Researcher: The site on RepB, a plasmid replication protein from Pseudomonas, mixes nonpolar side chains with charged groups and exposed backbone. How does a nanobody cover such a surface while compensating the polar groups for the water they lose?

The target sequence, possibly a single domain, is: MAVDLSAMRQLFQEGELKSAMVVPVPMQLNAWELIAVCKDGSKEHMTIARSDRRKVYKSLKSVHADAARVGFTQVVIQVEALQVA

The starting nanobody is: QVQLVESGGGLVQAGGSLRLSCAASGFDFDRYAMAWFRRAPGKEREFVAAIYGFSGRTYYTDSVKGRFTISRDHAKNTVSLQMNSLRPEDTAVYYCARLRPGVTGFTVADFDYWGQGTRVTVSA

Modeller: All structures and binding outcomes here are computed predictions, not laboratory measurements. Numbering runs sequentially along each chain, without an antibody scheme.

At the start, the binder's CDR2 loop lies against a target helix spanning A7 to E14 and the loop after it, and reaches across to target K39 and D40. In CDR1, R31 hydrogen-bonds to target Q10. In CDR3, G102 pairs its backbone with that of target Q13, while T104 and F106 meet target K39.

Researcher: What does V103S in the binder's CDR3 do?

Modeller: It ranks worse than the start. Valine only grazes target E14 and G15, and with serine the binder cannot be placed reliably. Such light contacts do not explain the loss, though valine may help shape the loop.

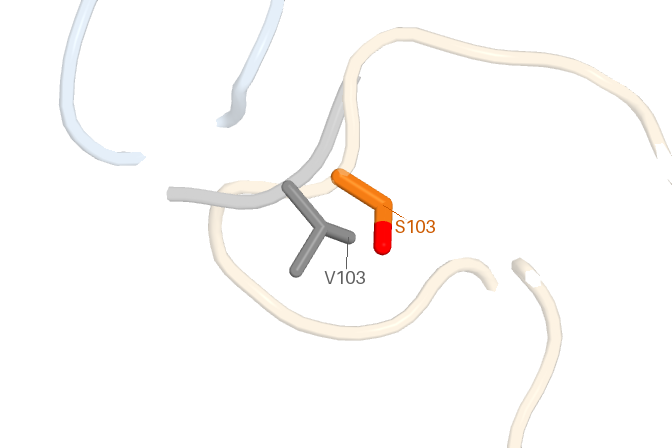
V103S is shown with the old side chain gray and the new one orange; target residues, blue in these close-ups, are too distant to be drawn here. Dashes in these pictures mark polar contacts in a single prediction; the discussion ignores those that don't recur across predictions.

Researcher: And F54N, in CDR2?

Modeller: The modelled interaction gets weaker. F54 rests against A7, Q10 and L11 of the target helix and has a backbone hydrogen bond to E14. The asparagine design has no dependable pose. A small polar amide is probably a poor cover for this largely nonpolar patch.

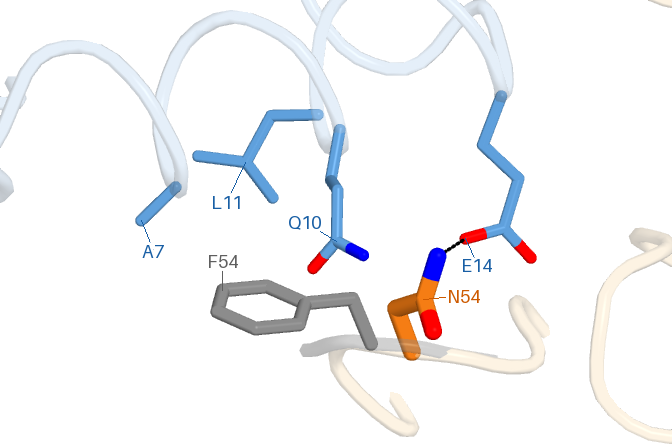
F54N is shown with target A7, Q10, L11 and E14.

Researcher: How does R57M fare, in the same loop?

Modeller: It scores below the start. R57 lies against target E16, forms salt bridges with E16, D40 and E44, and hydrogen-bonds to S42. Methionine is long but uncharged, and its design's placement is uncertain, which suggests that this acidic cluster needs a positive partner.

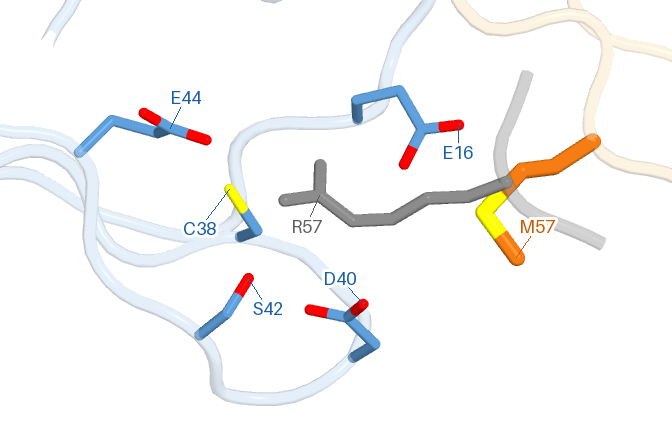
R57M is shown with target E16, C38, D40, S42 and E44.

Researcher: What about Y32E in CDR1?

Modeller: That design is inferior by the score, so the start remains the running best. Y32 just brushes target E14, and glutamate leaves the pose unresolved. A negative charge near E14 may be repelled, or the ring may support the binder's own loops.

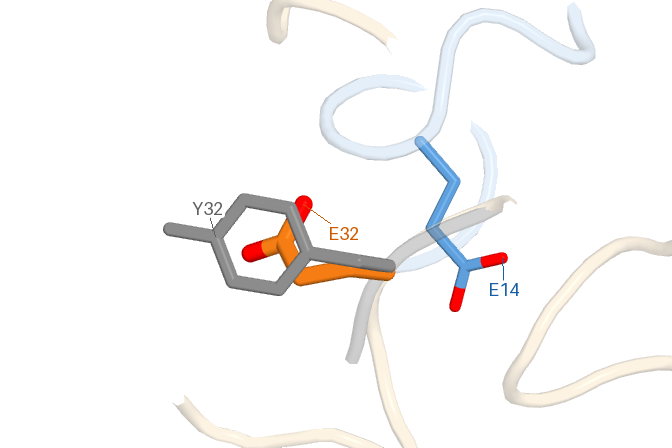
Y32E, laid onto the earlier design's pose, is shown with target E14.

Researcher: What happens with G53S in CDR2?

Modeller: The modelled interaction gets stronger, and this design becomes the running best. Glycine and serine make the same backbone hydrogen bond to target E14, so the contacts do not explain the gain. Serine may steady the loop, since it allows fewer backbone shapes than glycine.

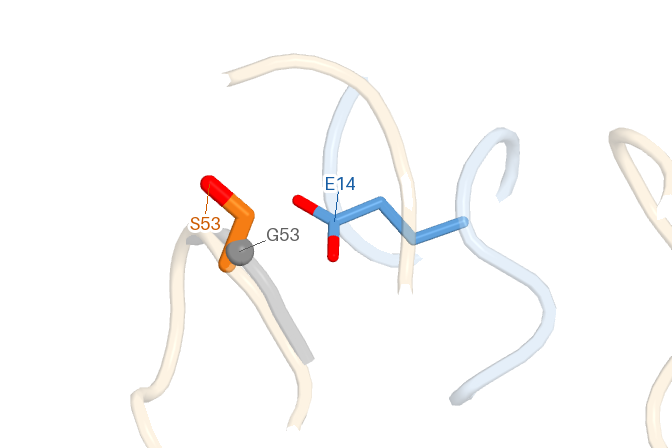
G53S is shown with target E14.

Researcher: And if that serine becomes threonine, S53T?

Modeller: It ranks worse. Serine's backbone bonds to target E14, whereas the threonine design yields no trustworthy arrangement. The extra methyl group branches close to the backbone and may crowd it.

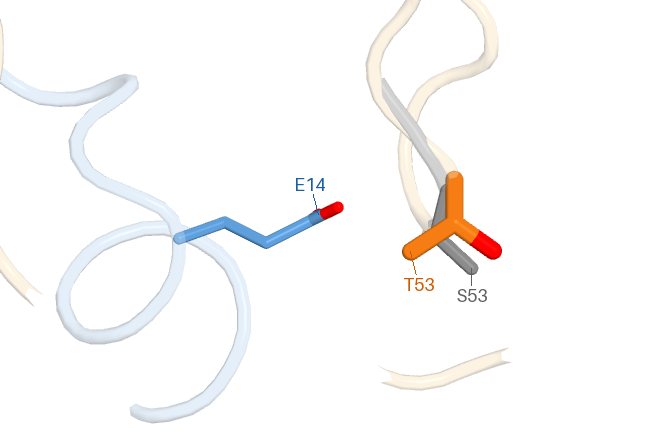
S53T is shown with target E14.

Researcher: What does V103P do in CDR3?

Modeller: It scores about level with the running best, so valine stays. Where valine skims target E14 and G15, proline sits against F12. Binder T104 gains a hydrogen bond to target K39 but loses its packing against G15, and these changes may offset each other. With serine worse and proline tolerated, the position seems to prefer nonpolar character.

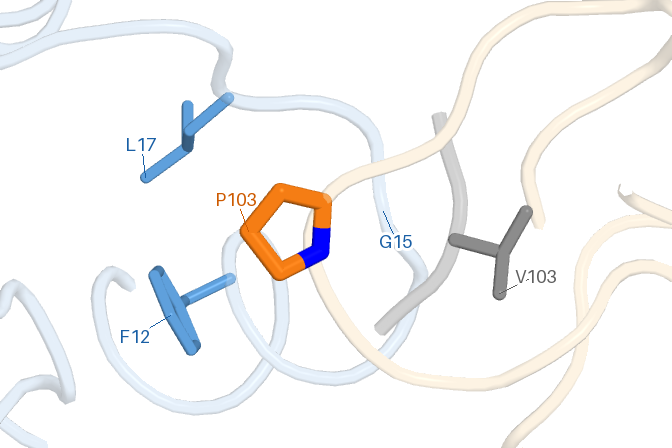
V103P is shown with target F12, G15 and L17.

Researcher: How does S53H compare?

Modeller: It is expected to be a weaker binder than the serine design. Histidine keeps the backbone hydrogen bond to target E14, and binder Y59 even gains one to target E16. The contacts leave the drop unexplained, although the ring may be awkward to accommodate.

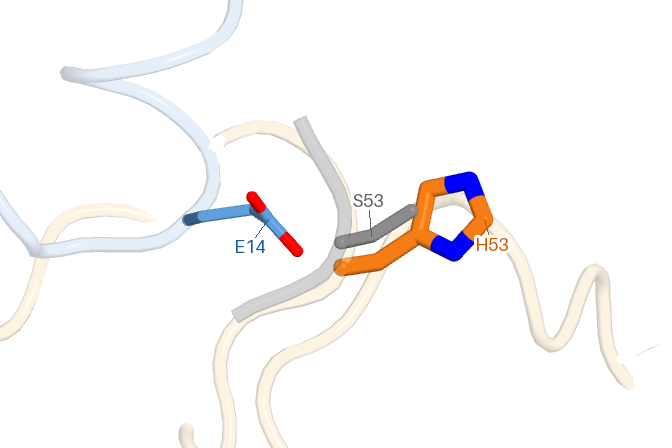
S53H is shown with target E14.

Researcher: And S53Y?

Modeller: It ranks far worse. With no reliable pose, serine's backbone bond to target E14 cannot be assumed to survive. Taken with threonine and histidine, tyrosine suggests that there is little room beside the helix. Serine stays.

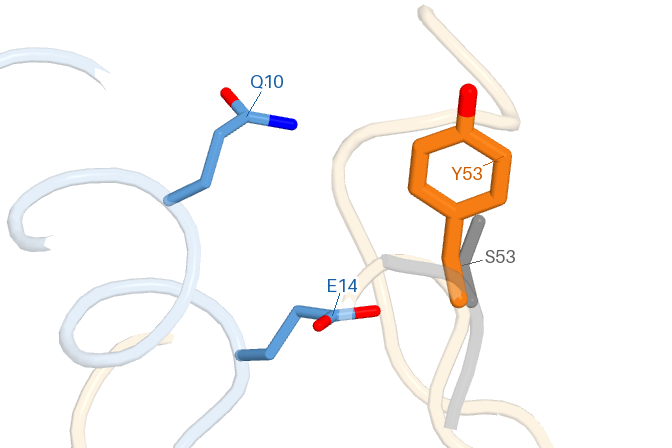
S53Y is shown with target Q10 and E14.

Researcher: What about the neighbouring replacement Y52F?

Modeller: It scores above the running best and is carried forward with S53. The ring still covers target E14, G15 and E16, but loses the hydroxyl that hydrogen-bonds to K39. Elsewhere, binder Y59 gains a hydrogen bond to target E16, binder L99 settles against G15, and binder T104 shifts its packing from G15 to K18. Binder R57 loses its packing against E16 and its salt bridge with D40. Perhaps the hydroxyl costs more to strip of water than its bond repays, but with so much rearranged the cause is uncertain.

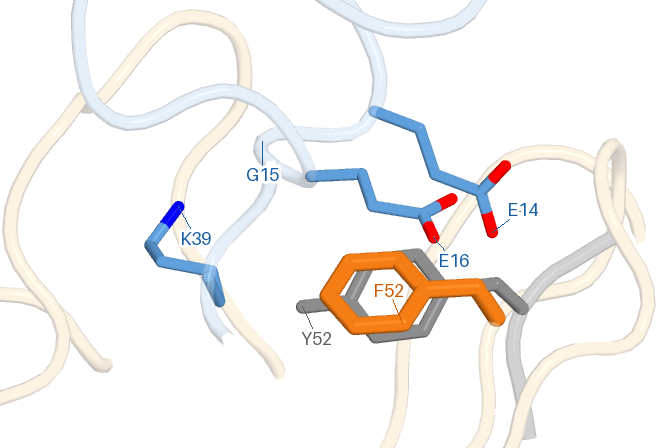
Y52F is shown with target E14, G15, E16 and K39.

Researcher: What follows from G105N in CDR3?

Modeller: The modelled interaction gets much weaker. G105 makes only glancing contact with target K39, and the asparagine design cannot be positioned with confidence. Glycine lies between binder T104 and F106, which both engage that lysine, so it may permit a close approach or a backbone turn that they need.

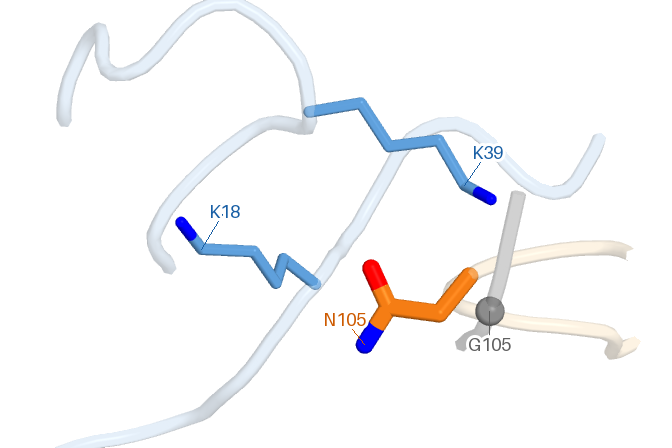
G105N is shown with target K18 and K39.

Researcher: And A109E, further along CDR3?

Modeller: The ranking is essentially unchanged, and alanine stays. Neither residue holds a consistent contact with the target, so the added charge probably sits in solvent.

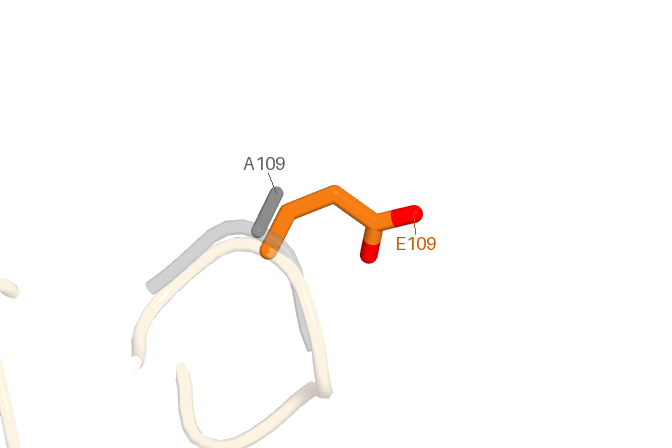
A109E is shown with no target residue near enough to be drawn.

Researcher: How does G105Y fare?

Modeller: It scores far below the running best. Glycine's light touch on target K39 gives way to an unsettled pose. Since an amide and an aromatic ring both do badly here, the likely problem is having a sizeable side chain at all.

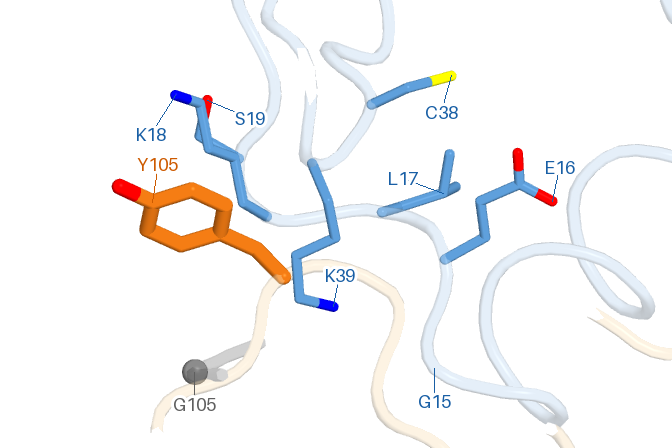
G105Y, laid onto the earlier design's pose, is shown with target residues including G15, E16, K18 and K39.

Researcher: What does L99K do, near the start of CDR3?

Modeller: It is superior by the score and becomes the running best. Lysine lies against target G15 as leucine does, presumably through its hydrocarbon stem. Binder D30 gains a backbone hydrogen bond to target Q10, and binder R57 recovers its packing against E16 and its salt bridge with D40, while binder Y59 loses its bond to E16. A positive charge may suit the surroundings of target E14, but K99 shows no salt bridge of its own.

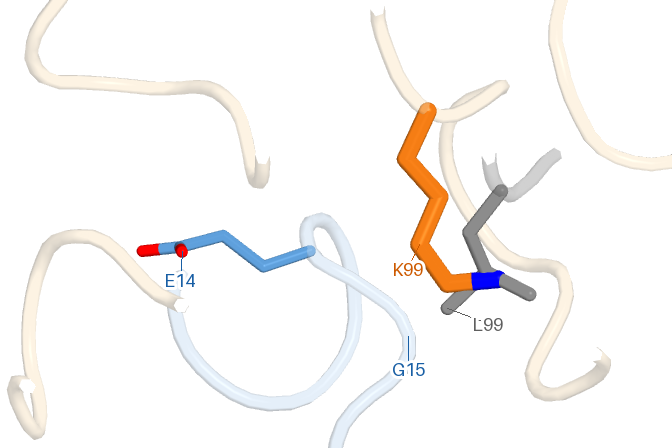
L99K is shown with target E14 and G15.

Researcher: What about S53R on that background?

Modeller: It is expected to be a much weaker binder. The backbone bond to target E14 persists, but binder D30 loses its bond to target Q10. Binder Y59 gains a bond to target E16 and loses one to the backbone of D40. As with the other replacements larger than serine, bulk plausibly disturbs the fit, even though this side chain is positive.

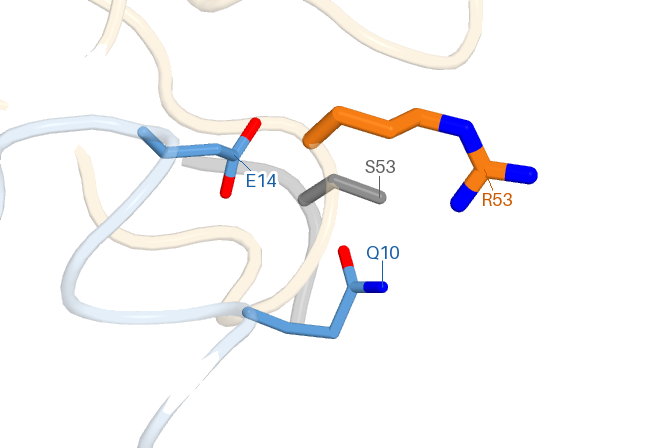
S53R is shown with target Q10 and E14.

Researcher: And F52G?

Modeller: That design ranks far worse. Glycine removes the ring that covers target E14, G15 and E16, and no convincing pose emerges. Because target G15 has no side chain, a flat ring can lie close to the backbone there, and removing it probably leaves a hollow in the interface.

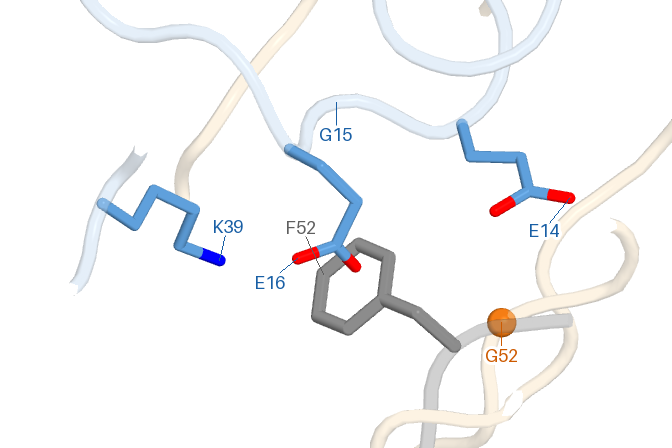
F52G is shown with target E14, G15, E16 and K39.

Researcher: What happens with F54L?

Modeller: The modelled interaction gets stronger, and the replacement is kept. Leucine preserves the packing against target A7, Q10 and L11 and the backbone bond to E14, while binder F52 now also reaches target K39. Given the loss with asparagine, the patch seems to want a nonpolar partner, and leucine may fit the helix more snugly than a rigid ring.

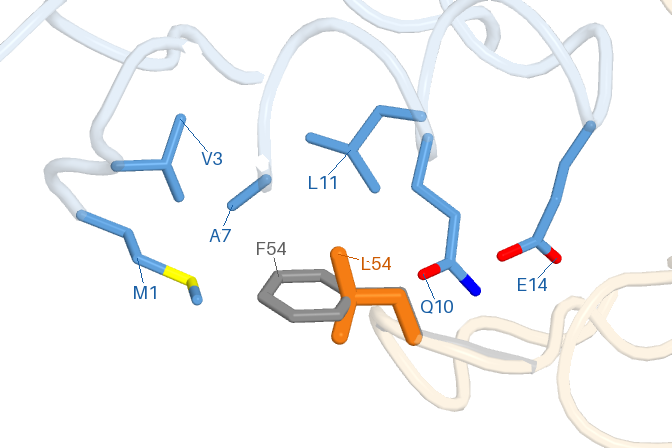
F54L is shown with target M1, V3, A7, Q10, L11 and E14.

Researcher: Which design is best overall?

Modeller: The one carrying Y52F, G53S, F54L and L99K. It ranks far better than the start, and its interface is predicted with confidence.

Its sequence is: QVQLVESGGGLVQAGGSLRLSCAASGFDFDRYAMAWFRRAPGKEREFVAAIFSLSGRTYYTDSVKGRFTISRDHAKNTVSLQMNSLRPEDTAVYYCARKRPGVTGFTVADFDYWGQGTRVTVSA

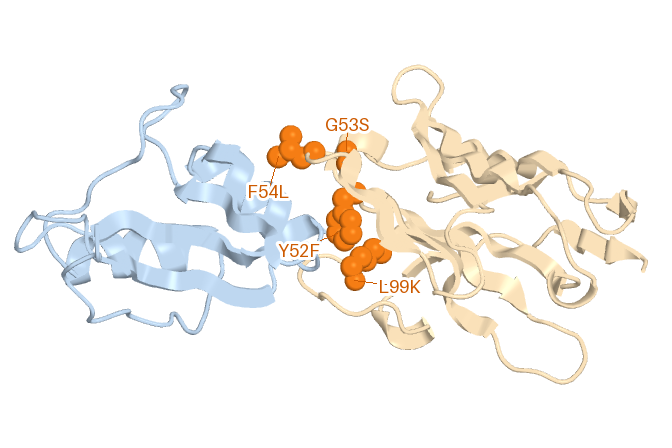
The final complex is shown with the target pale blue, the binder pale orange, and the side chains from Y52F, G53S, F54L and L99K as orange spheres.

Researcher: So what does this target want from a binder?

Modeller: The predictions favor an interface carried mainly by CDR2. Binder position 52 suits an aromatic ring over target E14 to E16, with phenylalanine ahead of tyrosine. Position 53 does best with serine, position 54 with a nonpolar side chain such as leucine against the helix, and position 57 with arginine facing target E16, D40 and E44.

In CDR3, they favor lysine over leucine at 99, valine or proline at 103, and glycine at 105. Binder D30, R31, S55, Y59, G102, T104 and F106 also make contacts, but no replacement tests their preferences.

The predictions argue against going larger than serine at 53, adding bulk at 105, stripping the ring from 52 or the charge from 57, placing small polar residues at 54 or 103, and putting glutamate at 32. They also caution against judging by a single hydrogen bond, since the one from binder Y59 to target E16 appears in designs that rank better and in designs that rank worse.